Client: My target is an SCP2 sterol-binding domain-containing protein from Bacteroidota, and my binder is a nanobody. What is the site like?

Target sequence: MDLTTATQKVQEKLQAAAGSLDATVKFVLGSEGTVFLNGNTNEVSNEDQDAQCTVMMEMADFHSMMDGDLNPMSAFMGGQMKIEGDMSVAMKLSSIFG

Starting nanobody: QVQLQESGGGLVQAGGSLRLSCTTSGFIDSISVLSWFRQAPGEEREFVGAISTSDGYTDYADSVKGRFTISRDNAKNTFYLQMNSLKTEDTAVYYCAAAAPSRSKEKVYVVYWGQGTQVTVSS

The predicted pose of the binder on its target:
């Protein structure tokens, strides 16, 4: 999975969850780049901006999560996903991306 | 440092109920998430459920939704997993876990684990 595909998948998940996330989130996908999302505007970009919640994981683990092969809470508790910032925002991502 | 200790495991017949307890100690005021995981022999550790300490939001694995409930008693620094309508596939070692900010790097979360308690569901 490349960054362009990852960005499209994030956009699809955010649109499907429309209005359920009132926060900004940034995915840092190893060395592949970032996916920034704004749940207030339902917009996604690859610009590296400050976010209320930053999720750090490798692209391979992100791909597994998006395919349903890696539970978001399992990834967090297992160390494949590191979280910085607002944990309450992070927990809501489980419903959007789980 | 956060320490966790599970209790309440045991042998129960299918269809029965059991309540697990997890007592927390140490730097517990900063705990952000409390959760339960389980692991059957030869399998990877599986998410069971979690509760946010800030607003009480809960999430459960589909396999236990409607049968298991997480609750807290803040006065006792304890949280619980109420397991109803138990099935043989619920047999596992159950672990409680807590996520709290790192003392040396604020806003980076660290996960602390208990030692586990065995639950065996017989047919």
């Amino acid at each position: 999975m490349d960054l362009t595909t990852a960005t499209q998948k994030v956009q699809e998940k955010l649109q499907a969850a429309a209005g359920s996330l009132d926060a900004t989130v940034k995915f840092v996908l190893g060395s592949e780049g970032t996916v920034f999302l704004n749940g207030n505007t339902n917009e996604v970009s690859n610009e590296d901006q400050d976010a209320q919640c930053t999720v750090m994981m490798e692209m391979a683990d992100f791909h597994s999560m998006m395919d349903g092969d890696l539970n978001p809470m399992s990834a967090f508790m297992g160390g494949q996903m590191k979280i910085e910032g607002d944990m309450s925002v992070a927990m809501k991502l489980s419903s959007i991306f789980g | 440092q956060v320490q966790l200790q599970e209790s309440g495991g045991g042998l129960v017949q299918a269809g029965g109920s059991l309540r697990l307890s997890c007592t927390t100690s140490g730097f517990i005021d900063s705990i952000s998430v409390l959760s339960w995981f389980r692991q059957a022999p030869g399998e990877e550790r599986e998410f069971v459920g979690a509760i946010s300490t800030s607003d009480g939001y809960t999430d459960y694995a589909d396999s236990v939704k409607g049968r298991f409930t997480i609750s807290r008693d803040n006065a006792k620094n304890t949280f619980y997993l109420q397991m109803n309508s138990l099935k043989t596939e619920d047999t596992a070692v159950y672990y409680c876990a807590a996520a709290a900010p790192s003392r040396s790097k604020e806003k980076v979360y660290v996960v602390y684990w208990g030692q586990g308690t065995q639950v065996t569901v017989s047919s």

Consultant: It is largely helical and rich in methionine. Numbering runs sequentially along each chain, not by an antibody scheme. The binder's CDR1 and CDR2 loops cover target Met87 and Met91, CDR3 meets target Phe76, and framework residues lie against target Met73 and Met77. Every structure and binding effect here is a computational prediction, not a measurement.

Client: Does the first step, Ser35Met/Ala50Leu/Lys107Arg, reduce binding to the target?

Consultant: Yes, it reduces predicted binding. Binder Met35 and Leu50 press against target methionines that their smaller predecessors only grazed, while Arg107 stays peripheral. More contact is not necessarily a better fit, though no single mutation can be blamed.

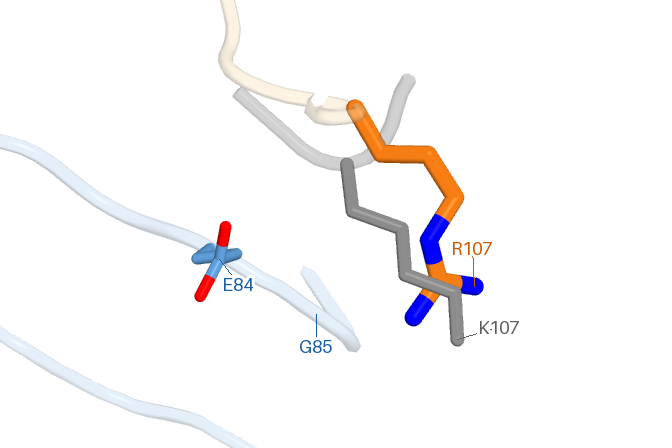
Lys107Arg near target Glu84 and Gly85, with the old side chain gray, the new one orange and target residues blue. Throughout, dashed lines are the polar contacts of just the one model drawn; the description keeps to bonds found in a majority of the models.

Client: Does Val33Pro/Ser52Arg/Asp59Glu give the target a stronger partner than the starting design?

Consultant: No, a far weaker one is predicted, with no reliable placement on the target. Originally, binder Val33 and Ser52 rest on target Met91, and Asp59 hydrogen-bonds to target Ser94. Proline may distort CDR1, or the longer side chains may not fit.

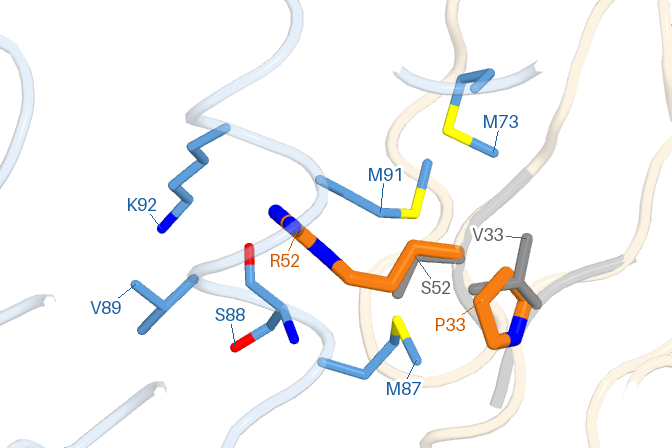
Val33Pro/Ser52Arg overlaid on the earlier design's pose, near target Met73, Met87 and Met91.

Client: Is Ser54Gly/Ala99Leu/Val111Ile worth pursuing?

Consultant: No, it is expected to bind far worse, and its position on the target is uncertain. Binder Ser54 is marginal, but Ala99 and Val111 already touch target Phe76, so enlarging both may crowd that ring.

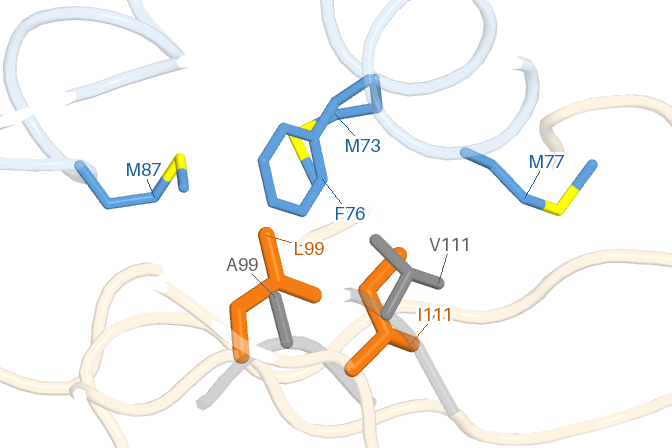
Ala99Leu/Val111Ile near target Met73, Phe76, Met77 and Met87.

Client: Does Lys105Ser/Lys107Gly loosen the binder's hold?

Consultant: No, the modelled hold is about the same. Binder position 105 has no lasting contact either way, and 107 still only skims the target. Binder Asp59 loses its hydrogen bond to target Ser94 at no evident net cost.

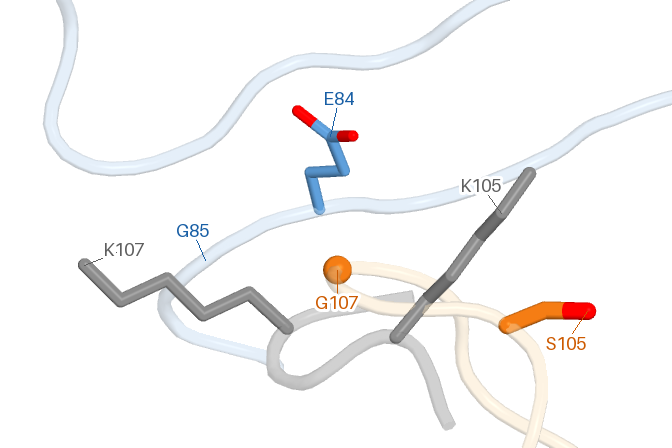
Lys105Ser/Lys107Gly with target Glu84 and Gly85.

Client: Does Lys107Arg alone weaken or strengthen the association?

Consultant: Neither, by the prediction. Binder Arg107 settles against target Glu84 and Gly85, which lysine only brushed, and forms a backbone hydrogen bond with Gly85, without clear benefit. This points to the other two mutations as the likelier trouble in the first step.

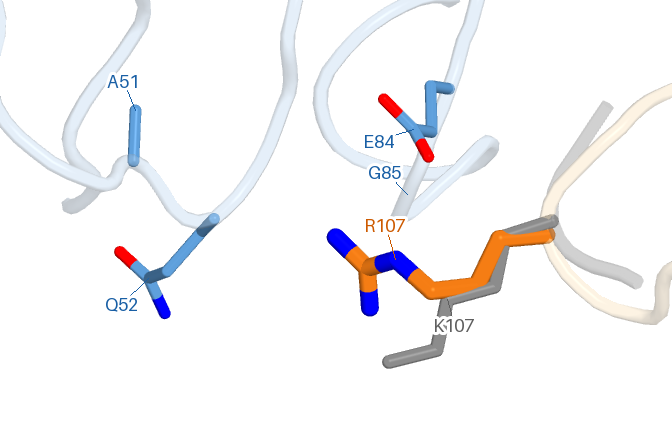
Lys107Arg with target Ala51, Gln52, Glu84 and Gly85.

Client: Is Ser52Arg/Arg103Pro a help, a hindrance or neither?

Consultant: A predicted hindrance, so the start remains the best design so far. Binder Arg52 adds a hydrogen bond to the backbone of target Met91, while position 103 makes no stable contact. The binder gains contacts with target Ser74 and Met77, but its Val33, Tyr57 and Asp59 let go of target Met87, Met91 and Ser94 respectively. That suggests an unfavorable shift across the site.

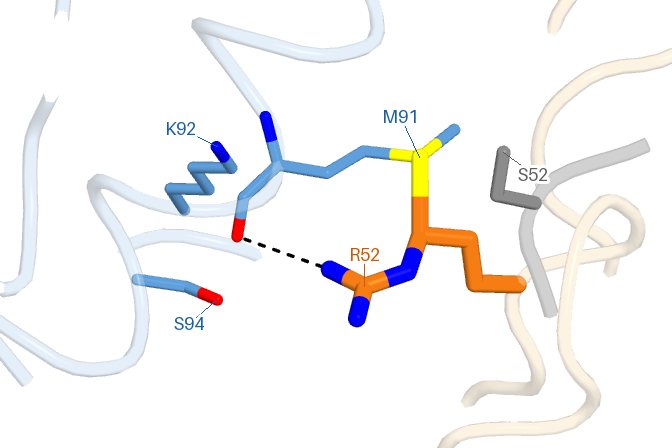
Ser52Arg beside target Met91, Lys92 and Ser94.

Client: Does Val108Thr/Val111Pro reduce binding?

Consultant: No, it greatly increases predicted binding, making this the best design so far. In CDR3, Thr108 leans on target Glu84, which valine hardly reached, and Pro111 keeps the contacts with target Phe76 and Met77. Binder Val33, Ala50 and Ala97 also gain contacts with target Met73, Met91 and Met77 respectively. A reshaped loop may let the whole face seat better, but the two mutations' contributions cannot be separated.

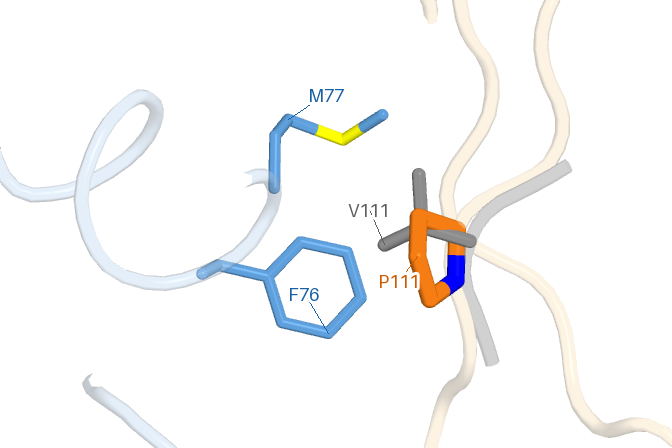
Val111Pro beside target Phe76 and Met77.

Client: Building on that, does Tyr57Leu/Tyr109Ile make a stronger partner?

Consultant: No, a weaker one in the model. Binder Leu57 still touches target Met91 and Lys92, but Ile109 loses tyrosine's packing and hydrogen bond with target Gly85. The aliphatic replacements may lack the reach of the rings or their hydroxyls.

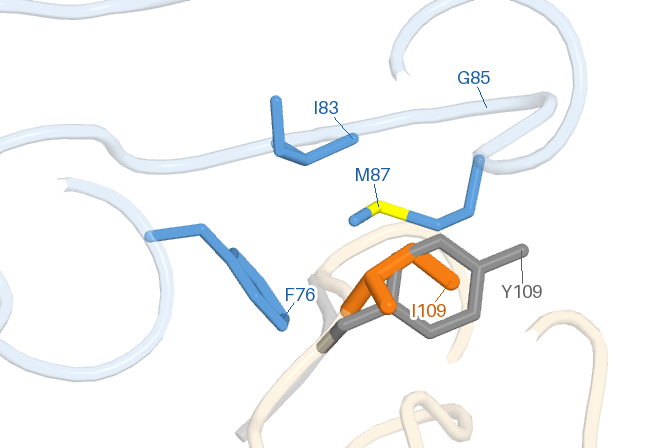
Tyr109Ile among target Phe76, Ile83, Gly85 and Met87.

Client: Is Lys107Gly worth pursuing by itself?

Consultant: Yes, it is predicted to bind better and is carried forward. Binder residue 107 trades contact with target Glu84 for a backbone hydrogen bond with target Gly85. Binder Tyr109 gains a hydrogen bond to the target backbone at Met87 and loses one at Ile83. Glycine's flexibility may help this version of the loop settle; alongside Lys105Ser in the starting design, it brings no gain.

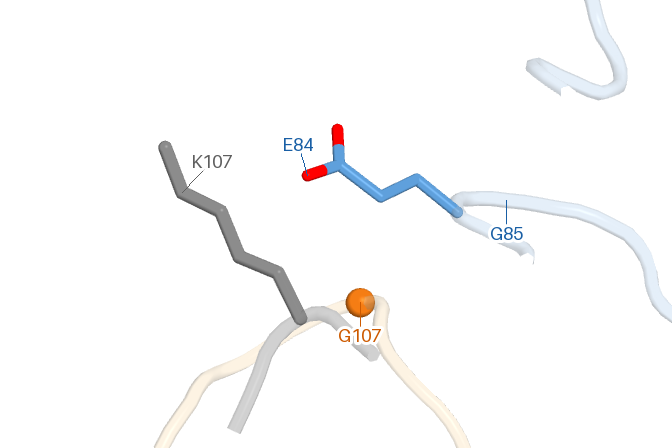
Lys107Gly beside target Glu84 and Gly85.

Client: Does Ser32Tyr/Tyr57His reduce how well that design holds on?

Consultant: Yes, the computed hold is greatly reduced. Binder Tyr32 touches target Met87 as serine does, while His57 keeps target Met91 but exchanges Lys92 for a hydrogen bond to Ser95. Extra bulk in CDR1 or the smaller ring in CDR2 could be responsible.

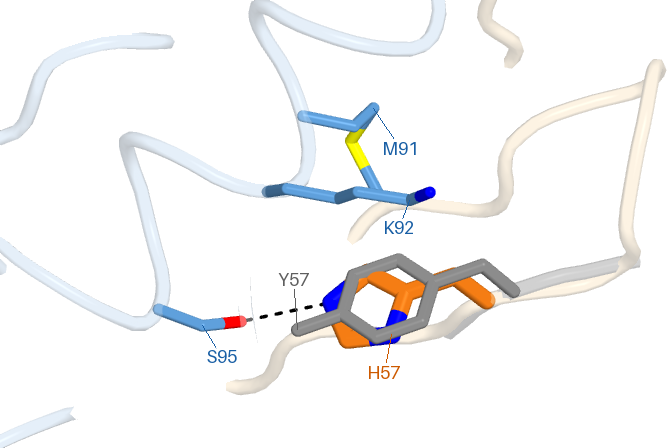
Tyr57His near target Met91, Lys92 and Ser95.

Client: Does Val33Lys/Val110Thr weaken or strengthen the association?

Consultant: It sharply weakens the predicted association, leaving no dependable bound arrangement. Binder Val33 nestles among target Met73, Met87 and Met91, whereas Val110 only grazes target Phe76. Putting a charge among those methionines is the likelier cause.

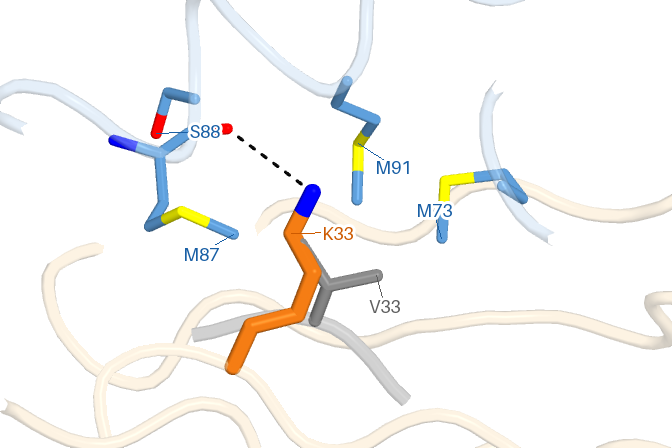
Val33Lys with target Met73, Met87, Ser88 and Met91.

Client: What is your verdict on Ser104Arg/Val110Ser: help, hindrance or neither?

Consultant: Neither, as modelled, so it is not kept. Binder position 104 has no persistent contact, and 110 stays at the fringe of target Phe76, which probably explains the tolerance.

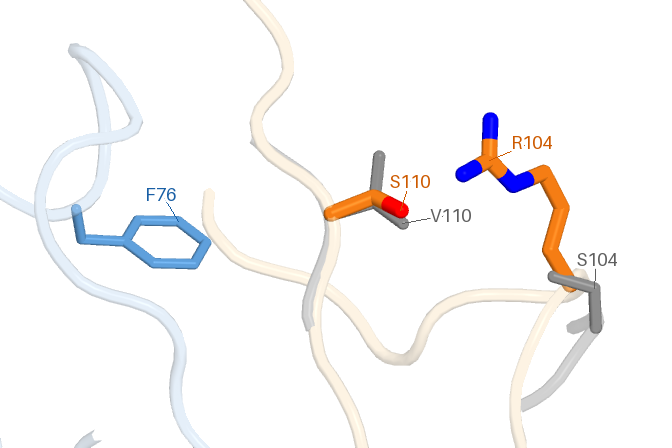
Ser104Arg/Val110Ser with target Phe76.

Client: Does Asp55Pro/Asp59Leu/Tyr109Phe reduce binding?

Consultant: Yes, predicted binding falls. Binder Pro55 loses aspartate's salt bridge with target Lys92, and Leu59 replaces a hydrogen bond to target Ser94 with packing against Ser94 and Ser95. Binder Phe109 keeps the ring's contacts but, lacking a hydroxyl, loses hydrogen bonds to the target backbone at Gly85 and Met87. These polar links seem to matter collectively.

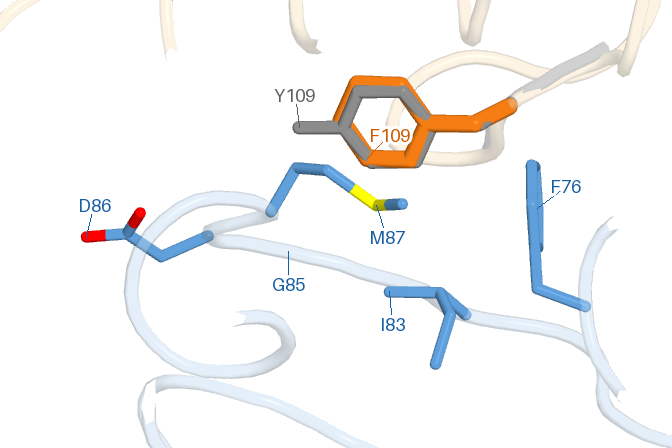
Tyr109Phe among target Phe76, Ile83, Gly85 and Met87.

Client: Does Gly107Tyr/Val110Leu give a stronger partner than the best design so far?

Consultant: No, a weaker one is expected. Binder Tyr107 retains the backbone bond with target Gly85, and Leu110 still hardly meets target Phe76. The contacts do not explain the decline, though losing glycine's flexibility might.

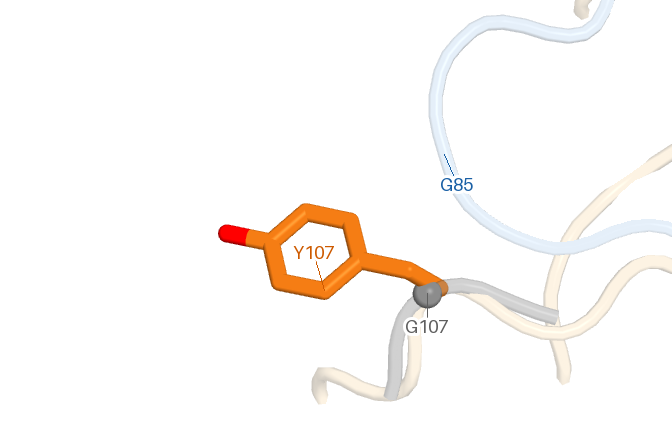
Gly107Tyr beside target Gly85.

Client: Is Lys105Arg worth pursuing?

Consultant: Not for binding, which is essentially unchanged in the prediction. In the best design so far, Lys105 forms a salt bridge with target Glu84. Arginine loses it, so that bridge appears dispensable.

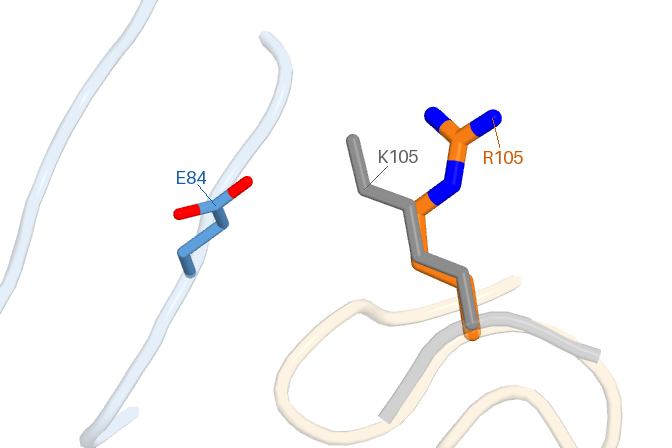
Lys105Arg with target Glu84.

Client: Does Asp29Ser/Ser104Arg/Pro111Gly loosen the hold?

Consultant: No, the predicted hold becomes firmer, and all three are kept. Binder positions 29 and 104 make no lasting contact before or after, and Gly111 touches target Phe76 and Met77 less than proline does. The contacts do not account for the gain; a change in loop shape is one possibility.

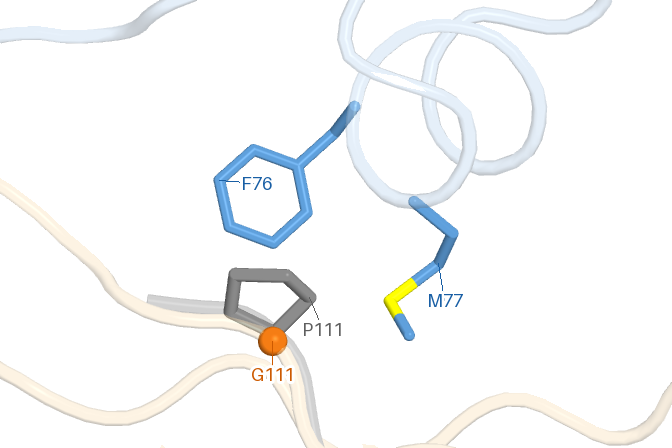
Pro111Gly beside target Phe76 and Met77.

Client: Which design is best overall?

Consultant: That one, which carries Asp29Ser/Ser104Arg/Lys107Gly/Val108Thr/Val111Gly and is predicted to bind far better than the start.

Final nanobody: QVQLQESGGGLVQAGGSLRLSCTTSGFISSISVLSWFRQAPGEEREFVGAISTSDGYTDYADSVKGRFTISRDNAKNTFYLQMNSLKTEDTAVYYCAAAAPSRRKEGTYVGYWGQGTQVTVSS

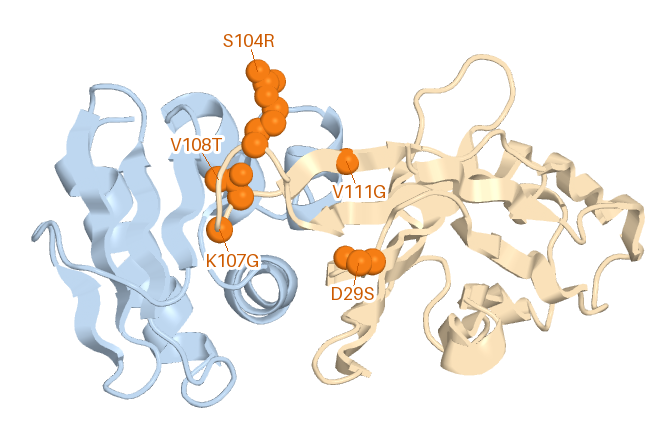
The whole final complex, with the target pale blue, the binder pale orange and side chains that differ from the start as orange spheres.

Client: What does this target want from a binder?

Consultant: The predictions favor a close-fitting hydrophobic face over target Met73, Phe76, Met77, Met87 and Met91. The binder supplies compact side chains at Val33, Ala50, Ala97 and Ala99, and framework aromatics at Phe37, Phe47 and Trp113.

They also favor keeping two binder tyrosines: Tyr57 against target Met91 and Lys92, and Tyr109, which combines ring packing with a hydrogen bond to target Gly85. At the edge, binder Asp55 and Asp59 offer polar partners to target Lys92 and Ser94. In CDR3, the preferred combination is glycine at 107, threonine at 108 and glycine or proline at 111, although only Gly107 shows a benefit as a single mutation.

The things to avoid, all inferred from combined mutations, are charge or proline at binder position 33, extra bulk at 32, 35, 50, 52 and 99, and replacing those tyrosines. An added contact alone does not guarantee better predicted binding.